# A nanobody against the adapter protein ClpS

The target is the ATP-dependent Clp protease adapter protein ClpS from *Candidatus Nitrosoglobus terrae*.

Target sequence: MGWLMGKLYPDEGNKDIFAIGVAKPKIKPPSMYKVVMLNDDYTPMEFVVKILQTFFAMNLEQATRIMWQVHIEGQGICGVFTYEIAETKMAQVNEYSVNNQHPLKCILEKA

Starting nanobody, numbered sequentially: EVQLVESGGGLVQAGGSLRLSCVASGITVRTSVLAWYRQPPGNERDWVATIRNTKLYYADSVKGRFTVSRDNAKNTLYLQMNSLEPEDTATYYCWDYRRNIWGQGTLVTVSS

Predicted starting complex, target first:
């Protein structure tokens, strides 16, 4: 009989009756993703500003500055979010752009 | 320390003209991306014009009436405003793209 008792006894320091000698896993912070807007030669600047205000809650002044970043650098960071939120933002922008017949799009990059 | 100082604002009748200046220190106007913005009373700042290298960009509302230029020897950016309308009434700001730095602004009032 006697030898099976090791699996039945809890540890002493952790109060965990099932986990003698088993280390608790560390909780990882969620990975963050940048939503990156890409420049193109066709989408009007006003549409870019509207997108940034609508989907990223920027005011007019901030949205116009990011629009210039996209135009000048070829891309701009619209925000940093957890994966699910970033993917939703990207999908919203890309779908809205297609529905308004513009090639504007966003991609995700791990932050 | 980077600093932008606007001047040249004032009261002008509709149809009139003004030239605004933005004197820069700590950056070189010739190689900088600089813009003019304006903030009408009770409203958000709105883009007016940008100069990048030799390229000039204007908001539709000011095209043909406003002209951006610079004097590299004086390290100064200019905004020549012609055919002014009451809707052009605003505080005008100079902005440096790379450092995201604003001047203090200069008030332009266009009366009917």
């Amino acid at each position: 009989m006697g030898w099976l008792m090791g699996k039945l006894y809890p540890d002493e320091g952790n109060k965990d009756i099932f986990a003698i000698g088993v280390a608790k896993p560390k909780i990882k912070p969620p990975s963050m993703y940048k939503v990156v807007m890409l420049n193109d030669d066709y989408t009007p600047m006003e549409f870019v500003v509207k997108i940034l205000q609508t989907f990223f809650a920027m005011n007019l002044e901030q949205a116009t500055r990011i629009m210039w970043q996209v135009h000048i650098e070829g891309q701009g960071i619209c925000g940093v979010f957890t994966y699910e939120i970033a993917e939703t933002k990207m999908a919203q922008v890309n779908e809205y752009s297609v529905n308004n017949q513009h090639p504007l799009k966003c991609i995700l990059e791990k932050a | 320390e980077v600093q932008l100082v606007e001047s040249g604002g004032g009261l002008v009748q509709a149809g009139g003209s003004l030239r605004l200046s933005c004197v820069a220190s700590g950056i070189t106007v010739r190689t900088s991306v600089l813009a003019w913005y304006r903030q009408p009373p009770g409203n958000e700042r709105d883009w007016v014009a940008t100069i990048r290298n030799t390229k000039l960009y204007y908001a539709d509302s000011v095209k043909g009436r406003f002209t951006v230029s610079r004097d590299n020897a004086k390290n100064t950016l200019y905004l020549q405003m012609n055919s002014l309308e009451p809707e052009d009434t605003a505080t005008y700001y100079c902005w440096d793209y790379r450092r995201n730095i604003w001047g203090q602004g200069t008030l332009v009032t266009v009366s009917s």

Every structure and binding effect described here is predicted by computation, and none has been measured.

## CDR2 and CDR3 along the target's helices

The first variant makes two changes to the starting design, our initial baseline: Y57Q and Y97K. The binder's Tyr57, in CDR2, rests against the target's Met45 and Trp68. Its Tyr97, in CDR3, touches the target's Gln69, Ile72 and Glu73 and hydrogen-bonds to Glu73. The modelled interaction gets much weaker, and no reliable binding arrangement emerges. Lysine could in principle pair with Glu73, but flexible polar chains probably cover this surface less well than two broad rings.

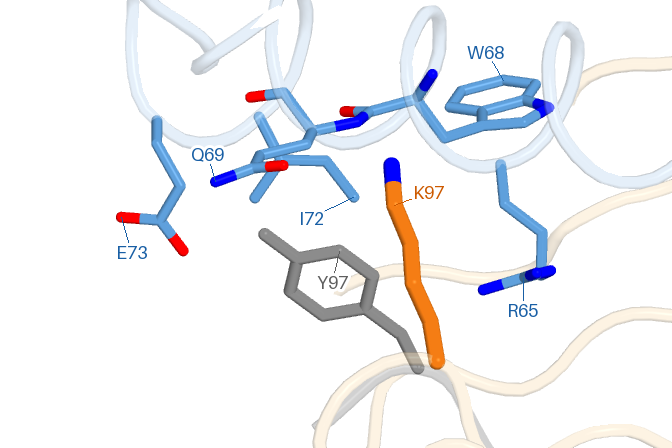
Y97K overlaid on the earlier pose near the target's Gln69, Ile72 and Glu73, with the old side chain gray, the new one orange and target residues blue. Throughout, dashed lines are the polar contacts of just the one model drawn; the text goes by what most predictions agree on, which may be fewer bonds.

Next come R52V and Y57R, both in CDR2, where Arg52 lies against the target's Ile72 and Tyr57 against Met45 and Trp68. The result is a far weaker modelled interaction, with no trustworthy contacts to read. Valine may be too short to reach Ile72, and arginine puts a charge beside two largely nonpolar target residues.

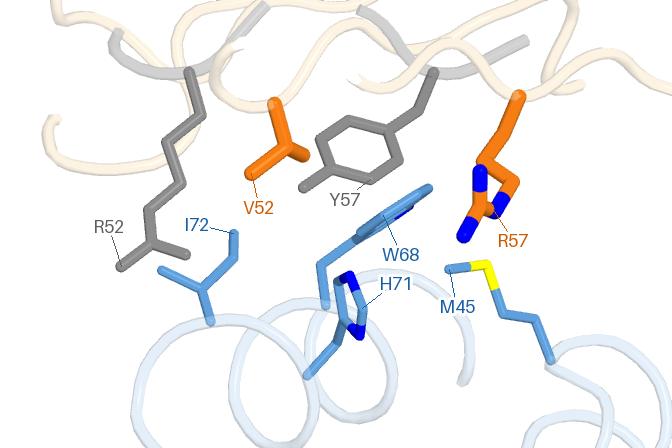
Y57R and R52V near the target's Met45, Trp68, His71 and Ile72.

R52H alters the same Ile72 contact, while N100D replaces a CDR3 asparagine that hydrogen-bonds to the target's Arg65. The modelled interaction weakens, and the binder's placement is uncertain. Aspartate looks like a natural partner for arginine, but any benefit fails to carry the pair. Histidine may lack the reach of the long Arg52 chain.

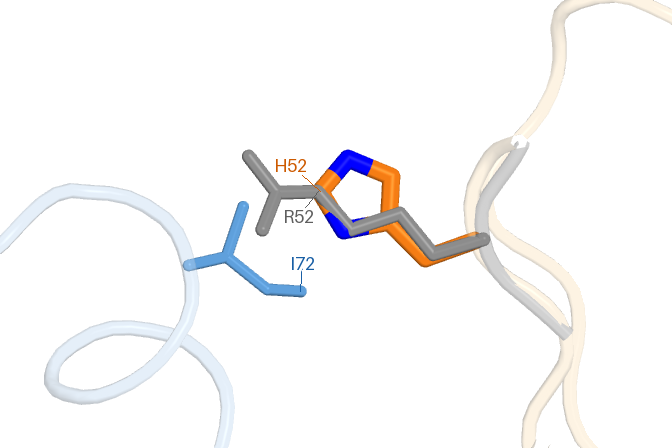
R52H overlaid on the earlier pose beside the target's Ile72.

T50S trims a CDR2 threonine that touches the target's Trp68, and N100I replaces the hydrogen-bond partner of Arg65. This variant has a much weaker modelled interaction and no dependable pose. Isoleucine cannot hydrogen-bond through its side chain, and serine keeps a polar hydroxyl while offering Trp68 less carbon surface. Either could contribute.

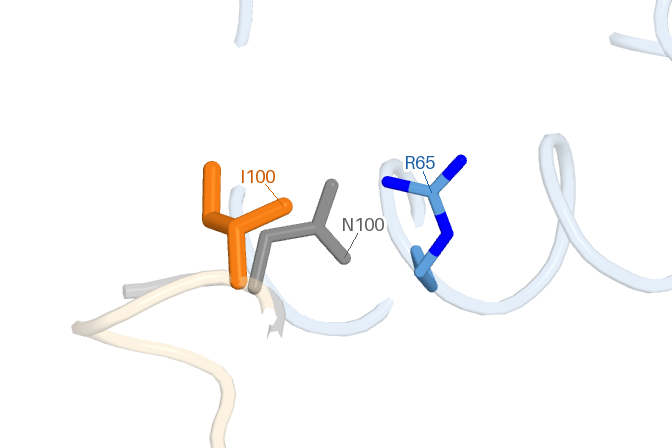
N100I overlaid on the earlier pose beside the target's Arg65.

R52E reverses the charge next to the target's Ile72, and Y97H shrinks the ring that spans Gln69, Ile72 and Glu73. The modelled interaction gets weaker, without a clear docking position. A negative charge may be unwelcome with the target's Glu73 in the neighborhood, and histidine offers less nonpolar surface than tyrosine.

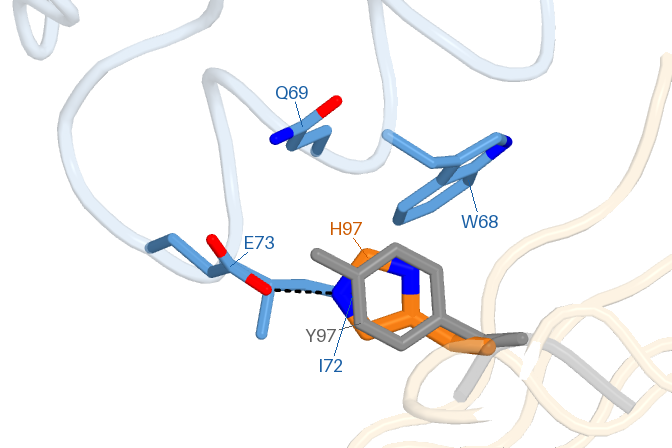
Y97H near the target's Trp68, Gln69, Ile72 and Glu73.

Y57L swaps the ring beside the target's Met45 and Trp68 for a branched chain, and Y97F removes the hydroxyl from the residue hydrogen-bonded to Glu73. Together they greatly weaken the modelled interaction and leave the pose unresolved. Both new residues are hydrophobic, so that property alone appears insufficient. With two simultaneous changes, however, we cannot tell which one matters.

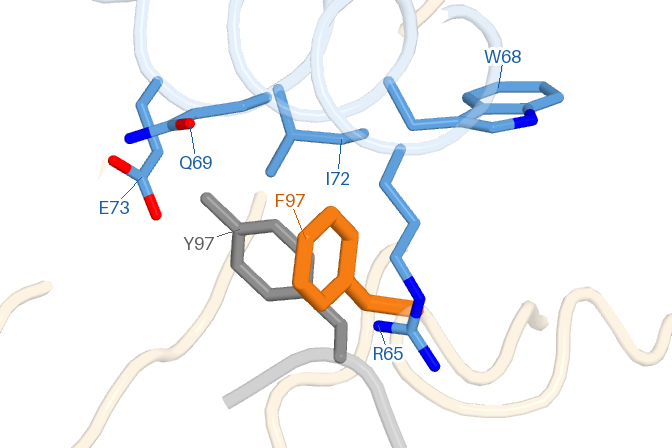
Y97F near the target's Trp68, Gln69, Ile72 and Glu73.

R52M places an uncharged chain at the Ile72 contact, and Y97N puts a small amide where tyrosine meets Gln69, Ile72 and Glu73. The modelled interaction is far weaker, with no credible arrangement. Methionine seems a reasonable neighbor for isoleucine, so the lost ring at 97 is a plausible cause, although the lost charge at 52 may also count.

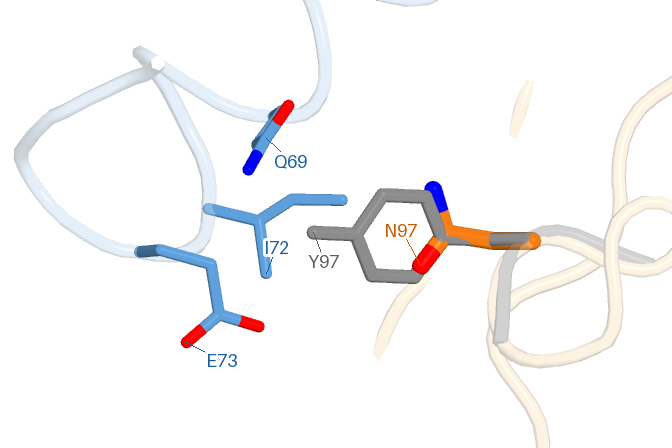
Y97N overlaid on the earlier pose near the target's Gln69, Ile72 and Glu73.

Y57D replaces the ring against the target's Met45 and Trp68, while N100Q lengthens the amide bonded to Arg65 by one carbon. A large weakening of the modelled interaction follows, and the binder finds no reliable position. Aspartate is short and costly to strip of water, which probably makes it a poor substitute on this nonpolar patch.

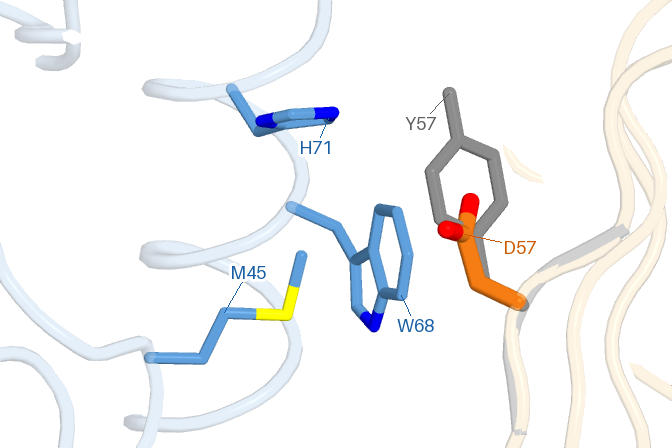
Y57D overlaid on the earlier pose near the target's Met45, Trp68 and His71.

## Around the target's Trp68 and Ile72

V33F enlarges a CDR1 valine that touches only the target's Ile72, and T50A shrinks the threonine against Trp68. The modelled interaction gets much stronger, and this variant becomes the baseline.

Phe33 reaches both Trp68 and Ile72, while Ala50 keeps its contact with Trp68. The binder's Trp95 and Tyr97 now touch Trp68 too, and Tyr57 adds a hydrogen bond to the target's His71. Some contacts disappear: binder Arg45 with Glu61, Trp95 with Arg65, and Tyr97 with Ile72. Asn100 still touches Arg65, though without its hydrogen bond. The likely gain is a fuller aromatic enclosure of Trp68, perhaps with the small alanine making room, but the credit belongs to the pair.

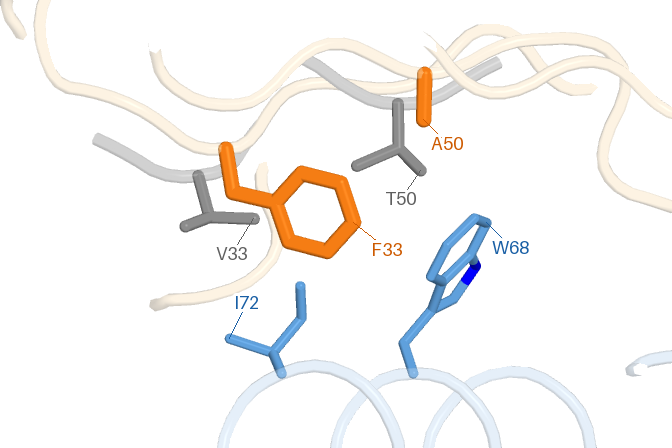
V33F and T50A beside the target's Trp68 and Ile72.

F33W and Y57W enlarge two of those rings. Phe33 spans the target's Trp68 and Ile72, while Tyr57 meets Met45, Trp68 and His71. The modelled interaction becomes much weaker, with no convincing pose. Two tryptophans may overcrowd the space around Trp68, and the one at 57 cannot place a hydrogen-bonding group where tyrosine does.

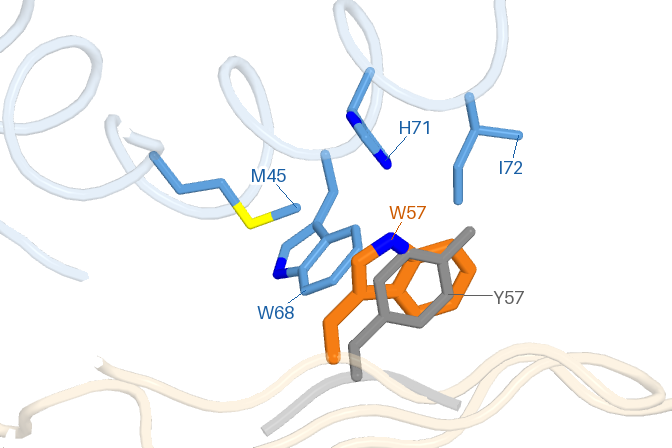
Y57W near the target's Met45, Trp68, His71 and Ile72.

F33V returns valine to the position covering Trp68 and Ile72, and N100D puts a negative charge at the Arg65 contact. Relative to the baseline, the modelled interaction is far weaker.

Here the new contacts can be read. Val33 touches Ile72 but not Trp68, and Tyr97 regains Ile72. Asp100 forms a salt bridge with the target's Arg65, and the binder's Arg98 forms another with Glu73. Two new salt bridges thus accompany a large loss, suggesting that covering Trp68 is worth more than these charge pairs, which must compete with water. Ala50 is still present, so it does not secure the earlier gain in this combination.

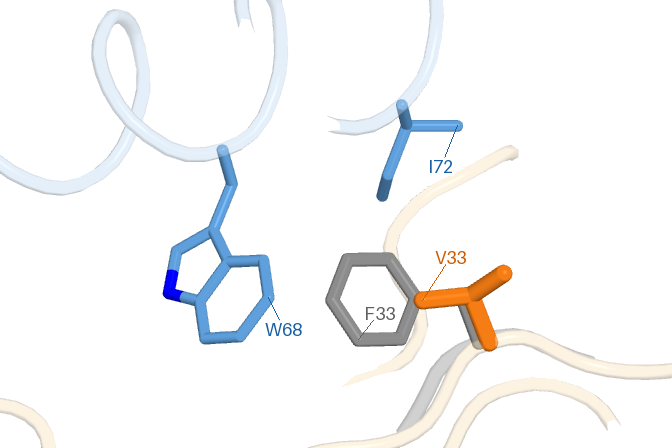
F33V beside the target's Trp68 and Ile72.

F33R brings a charge to the contact with Trp68 and Ile72, and Y57P removes the ring that meets Met45, Trp68 and His71. The pair leaves the modelled interaction much weaker and the placement unclear. Arginine probably suits the nonpolar cluster poorly, while proline has little reach and may distort the CDR2 backbone.

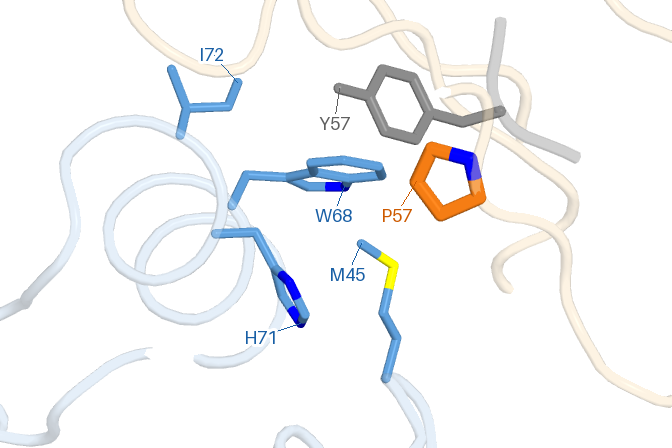
Y57P near the target's Met45, Trp68, His71 and Ile72.

R52F puts a ring at the Ile72 contact, while Y57N takes away the one beside Met45, Trp68 and His71. The modelled interaction weakens sharply, and no pose can be trusted. A ring at 52 apparently cannot stand in for one at 57, and asparagine is probably too short to preserve the His71 hydrogen bond.

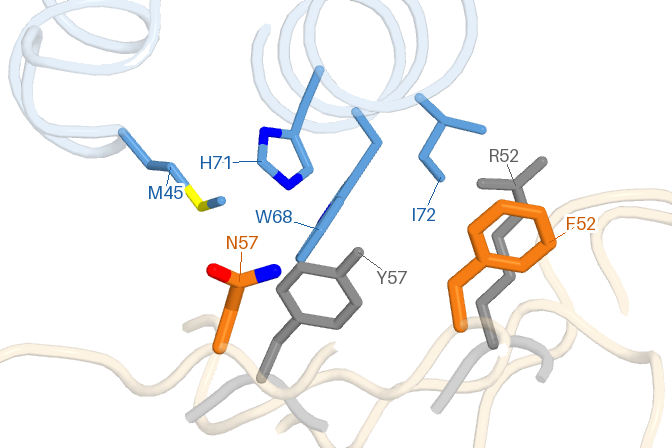
Y57N and R52F near the target's Met45, Trp68, His71 and Ile72.

## From Ile72 across to Arg65 and His71

R52K keeps a long, positive side chain at the target's Ile72. Y97F removes the hydroxyl from a tyrosine that currently touches Trp68 and Gln69 and hydrogen-bonds to Glu73. The modelled interaction gets stronger, and both changes join the baseline.

Lys52 retains Ile72, and Phe97 lies across Trp68, Gln69, Ile72 and Glu73. Elsewhere, the binder's Tyr37 gains a hydrogen bond to the target's Thr64, and Trp95 recovers its contact with Arg65. Broader ring contact plausibly outweighs the lost Glu73 hydrogen bond, though lysine may share the credit. Recall that Y97F also appeared in a much weaker variant. That loss may have come from its partner, Y57L, or from the absence of Phe33 and Ala50.

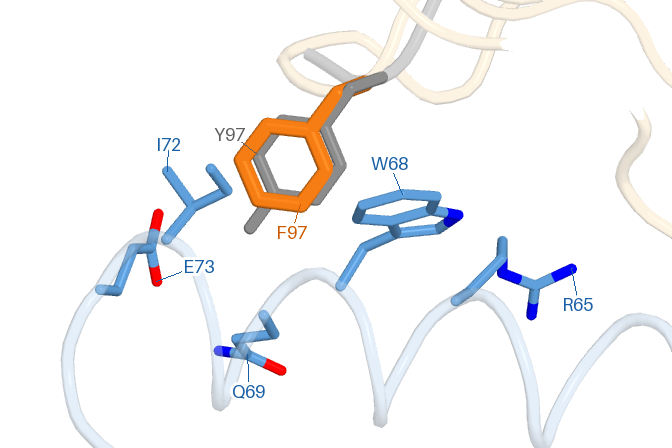
Y97F near the target's Arg65, Trp68, Gln69, Ile72 and Glu73.

W95V and F97I replace two CDR3 rings with branched chains. Trp95 touches the target's Arg65 and Trp68, and Phe97 covers Trp68, Gln69, Ile72 and Glu73. The modelled interaction gets far weaker, with no dependable geometry. These smaller residues remain hydrophobic but probably cannot span several helical side chains as a flat ring can.

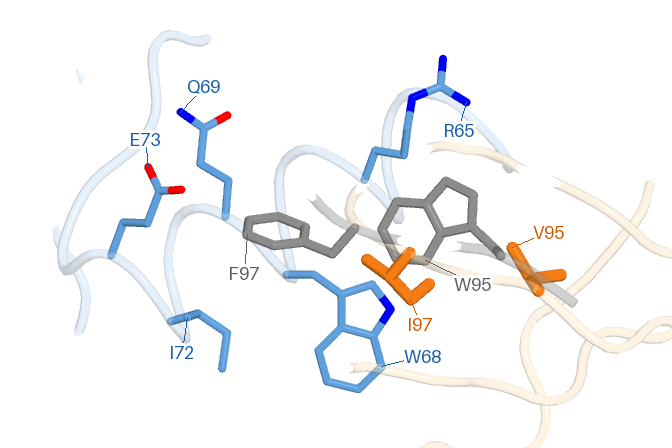
F97I and W95V near the target's Arg65, Trp68, Gln69 and Ile72.

F97S cuts that same broad phenylalanine contact down to a small polar side chain, and N100Q extends the residue touching Arg65. The outcome is a much weaker modelled interaction and an unsettled pose. Serine would likely leave the surface between Trp68 and Glu73 exposed, and a longer amide at 100 does not compensate.

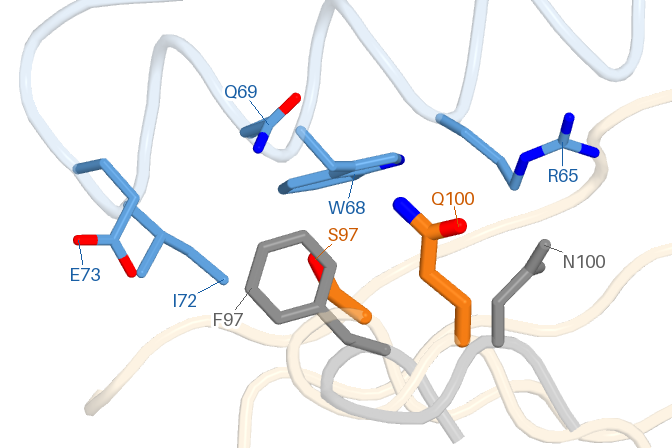
F97S and N100Q near the target's Arg65, Trp68, Gln69 and Ile72.

F33V and N100D are now applied with Lys52 and Phe97 in place, again altering the binder's contacts with Trp68 and Ile72 and with Arg65. The modelled interaction weakens greatly, this time without an interpretable pose. The newer residues do not rescue the pair, which fits a continuing need for the ring at 33, although Asp100 may itself carry a cost.

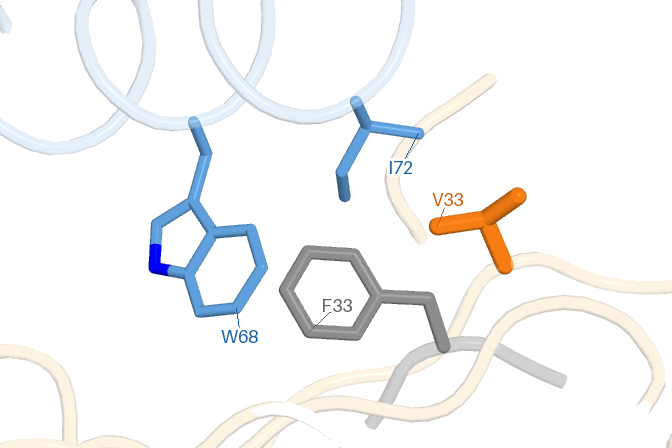
F33V beside the target's Trp68 and Ile72.

K52G deletes the side chain against the target's Ile72, and Y57P replaces the tyrosine that meets Met45, Trp68 and His71. Much weaker is the verdict on the modelled interaction, and the binder's position is uncertain. Besides removing contact surface, a flexible glycine and a rigid proline may reshape CDR2.

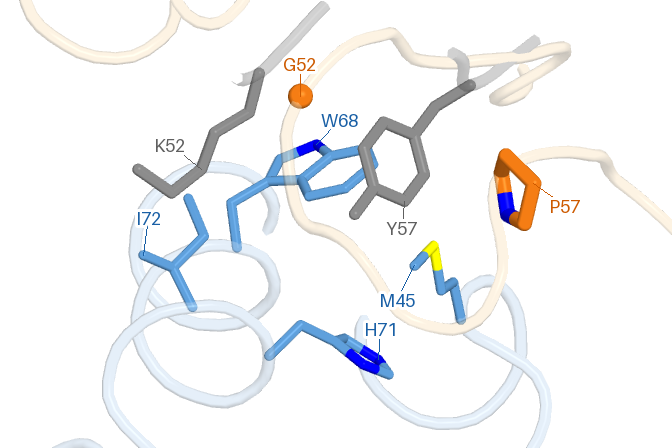
Y57P and K52G near the target's Met45, Trp68, His71 and Ile72.

Y57F removes the hydroxyl from the tyrosine bonded to the target's His71, and W95F shrinks the ring touching Arg65 and Trp68. The modelled interaction gets much weaker, and no reliable pose remains. Both positions are still aromatic, so the details seem to matter: the His71 hydrogen bond, the breadth of tryptophan, or both.

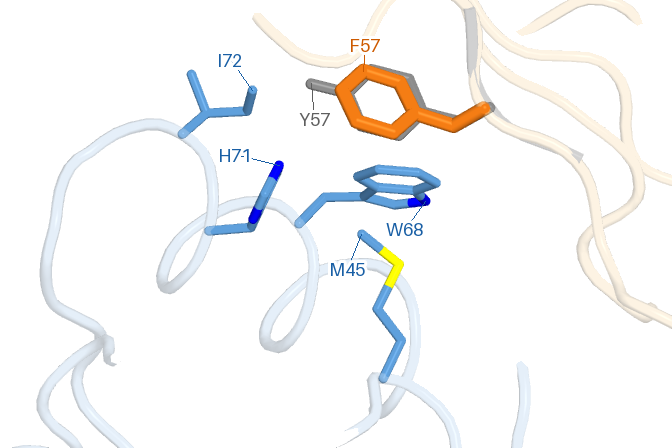
Y57F overlaid on the earlier pose near the target's Met45, Trp68, His71 and Ile72.

## The whole interface

The best design carries V33F, T50A, R52K and Y97F. Its modelled interaction is much stronger than that of the starting nanobody, and its predicted interface is moderately confident.

Final sequence: EVQLVESGGGLVQAGGSLRLSCVASGITVRTSFLAWYRQPPGNERDWVAAIKNTKLYYADSVKGRFTVSRDNAKNTLYLQMNSLEPEDTATYYCWDFRRNIWGQGTLVTVSS

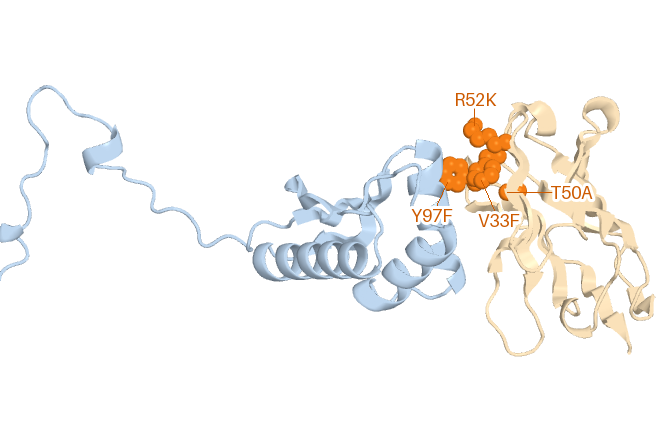
The final complex, with the target pale blue, the binder pale orange and the side chains that differ from the start as orange spheres.

The predictions favor a binder that surrounds the target's Trp68 with aromatic side chains and also covers Ile72. Phe33 and Phe97 touch both residues, Trp95 bridges Trp68 and Arg65, and Tyr57 links Trp68 to Met45 and His71. A small alanine at 50 and a long, positive lysine at 52 complete the favored combination, with a neutral asparagine at 100 beside Arg65. Every variant that replaces Tyr57 or Asn100 is predicted to be weaker, but all changes come in pairs, so individual preferences remain inferences.

The binder's framework supplies the rest of the modelled interface. Trp47 lies against the target's Thr64, Met67 and Trp68, and Tyr37 hydrogen-bonds to Thr64. Glu44 and Asp46 meet Leu60, while Trp102 touches Glu61 and Arg45 forms a salt bridge with it. The binder's Asp60 sits near the like-charged Glu46 of the target, a possible liability. None of these framework positions was varied.

The predictions argue against trading the central rings for small, charged or merely aliphatic residues, enlarging 33 and 57 together to tryptophan, or putting proline at 57. Above all, they favor keeping the close aromatic fit around Trp68 over gaining salt bridges at its edges.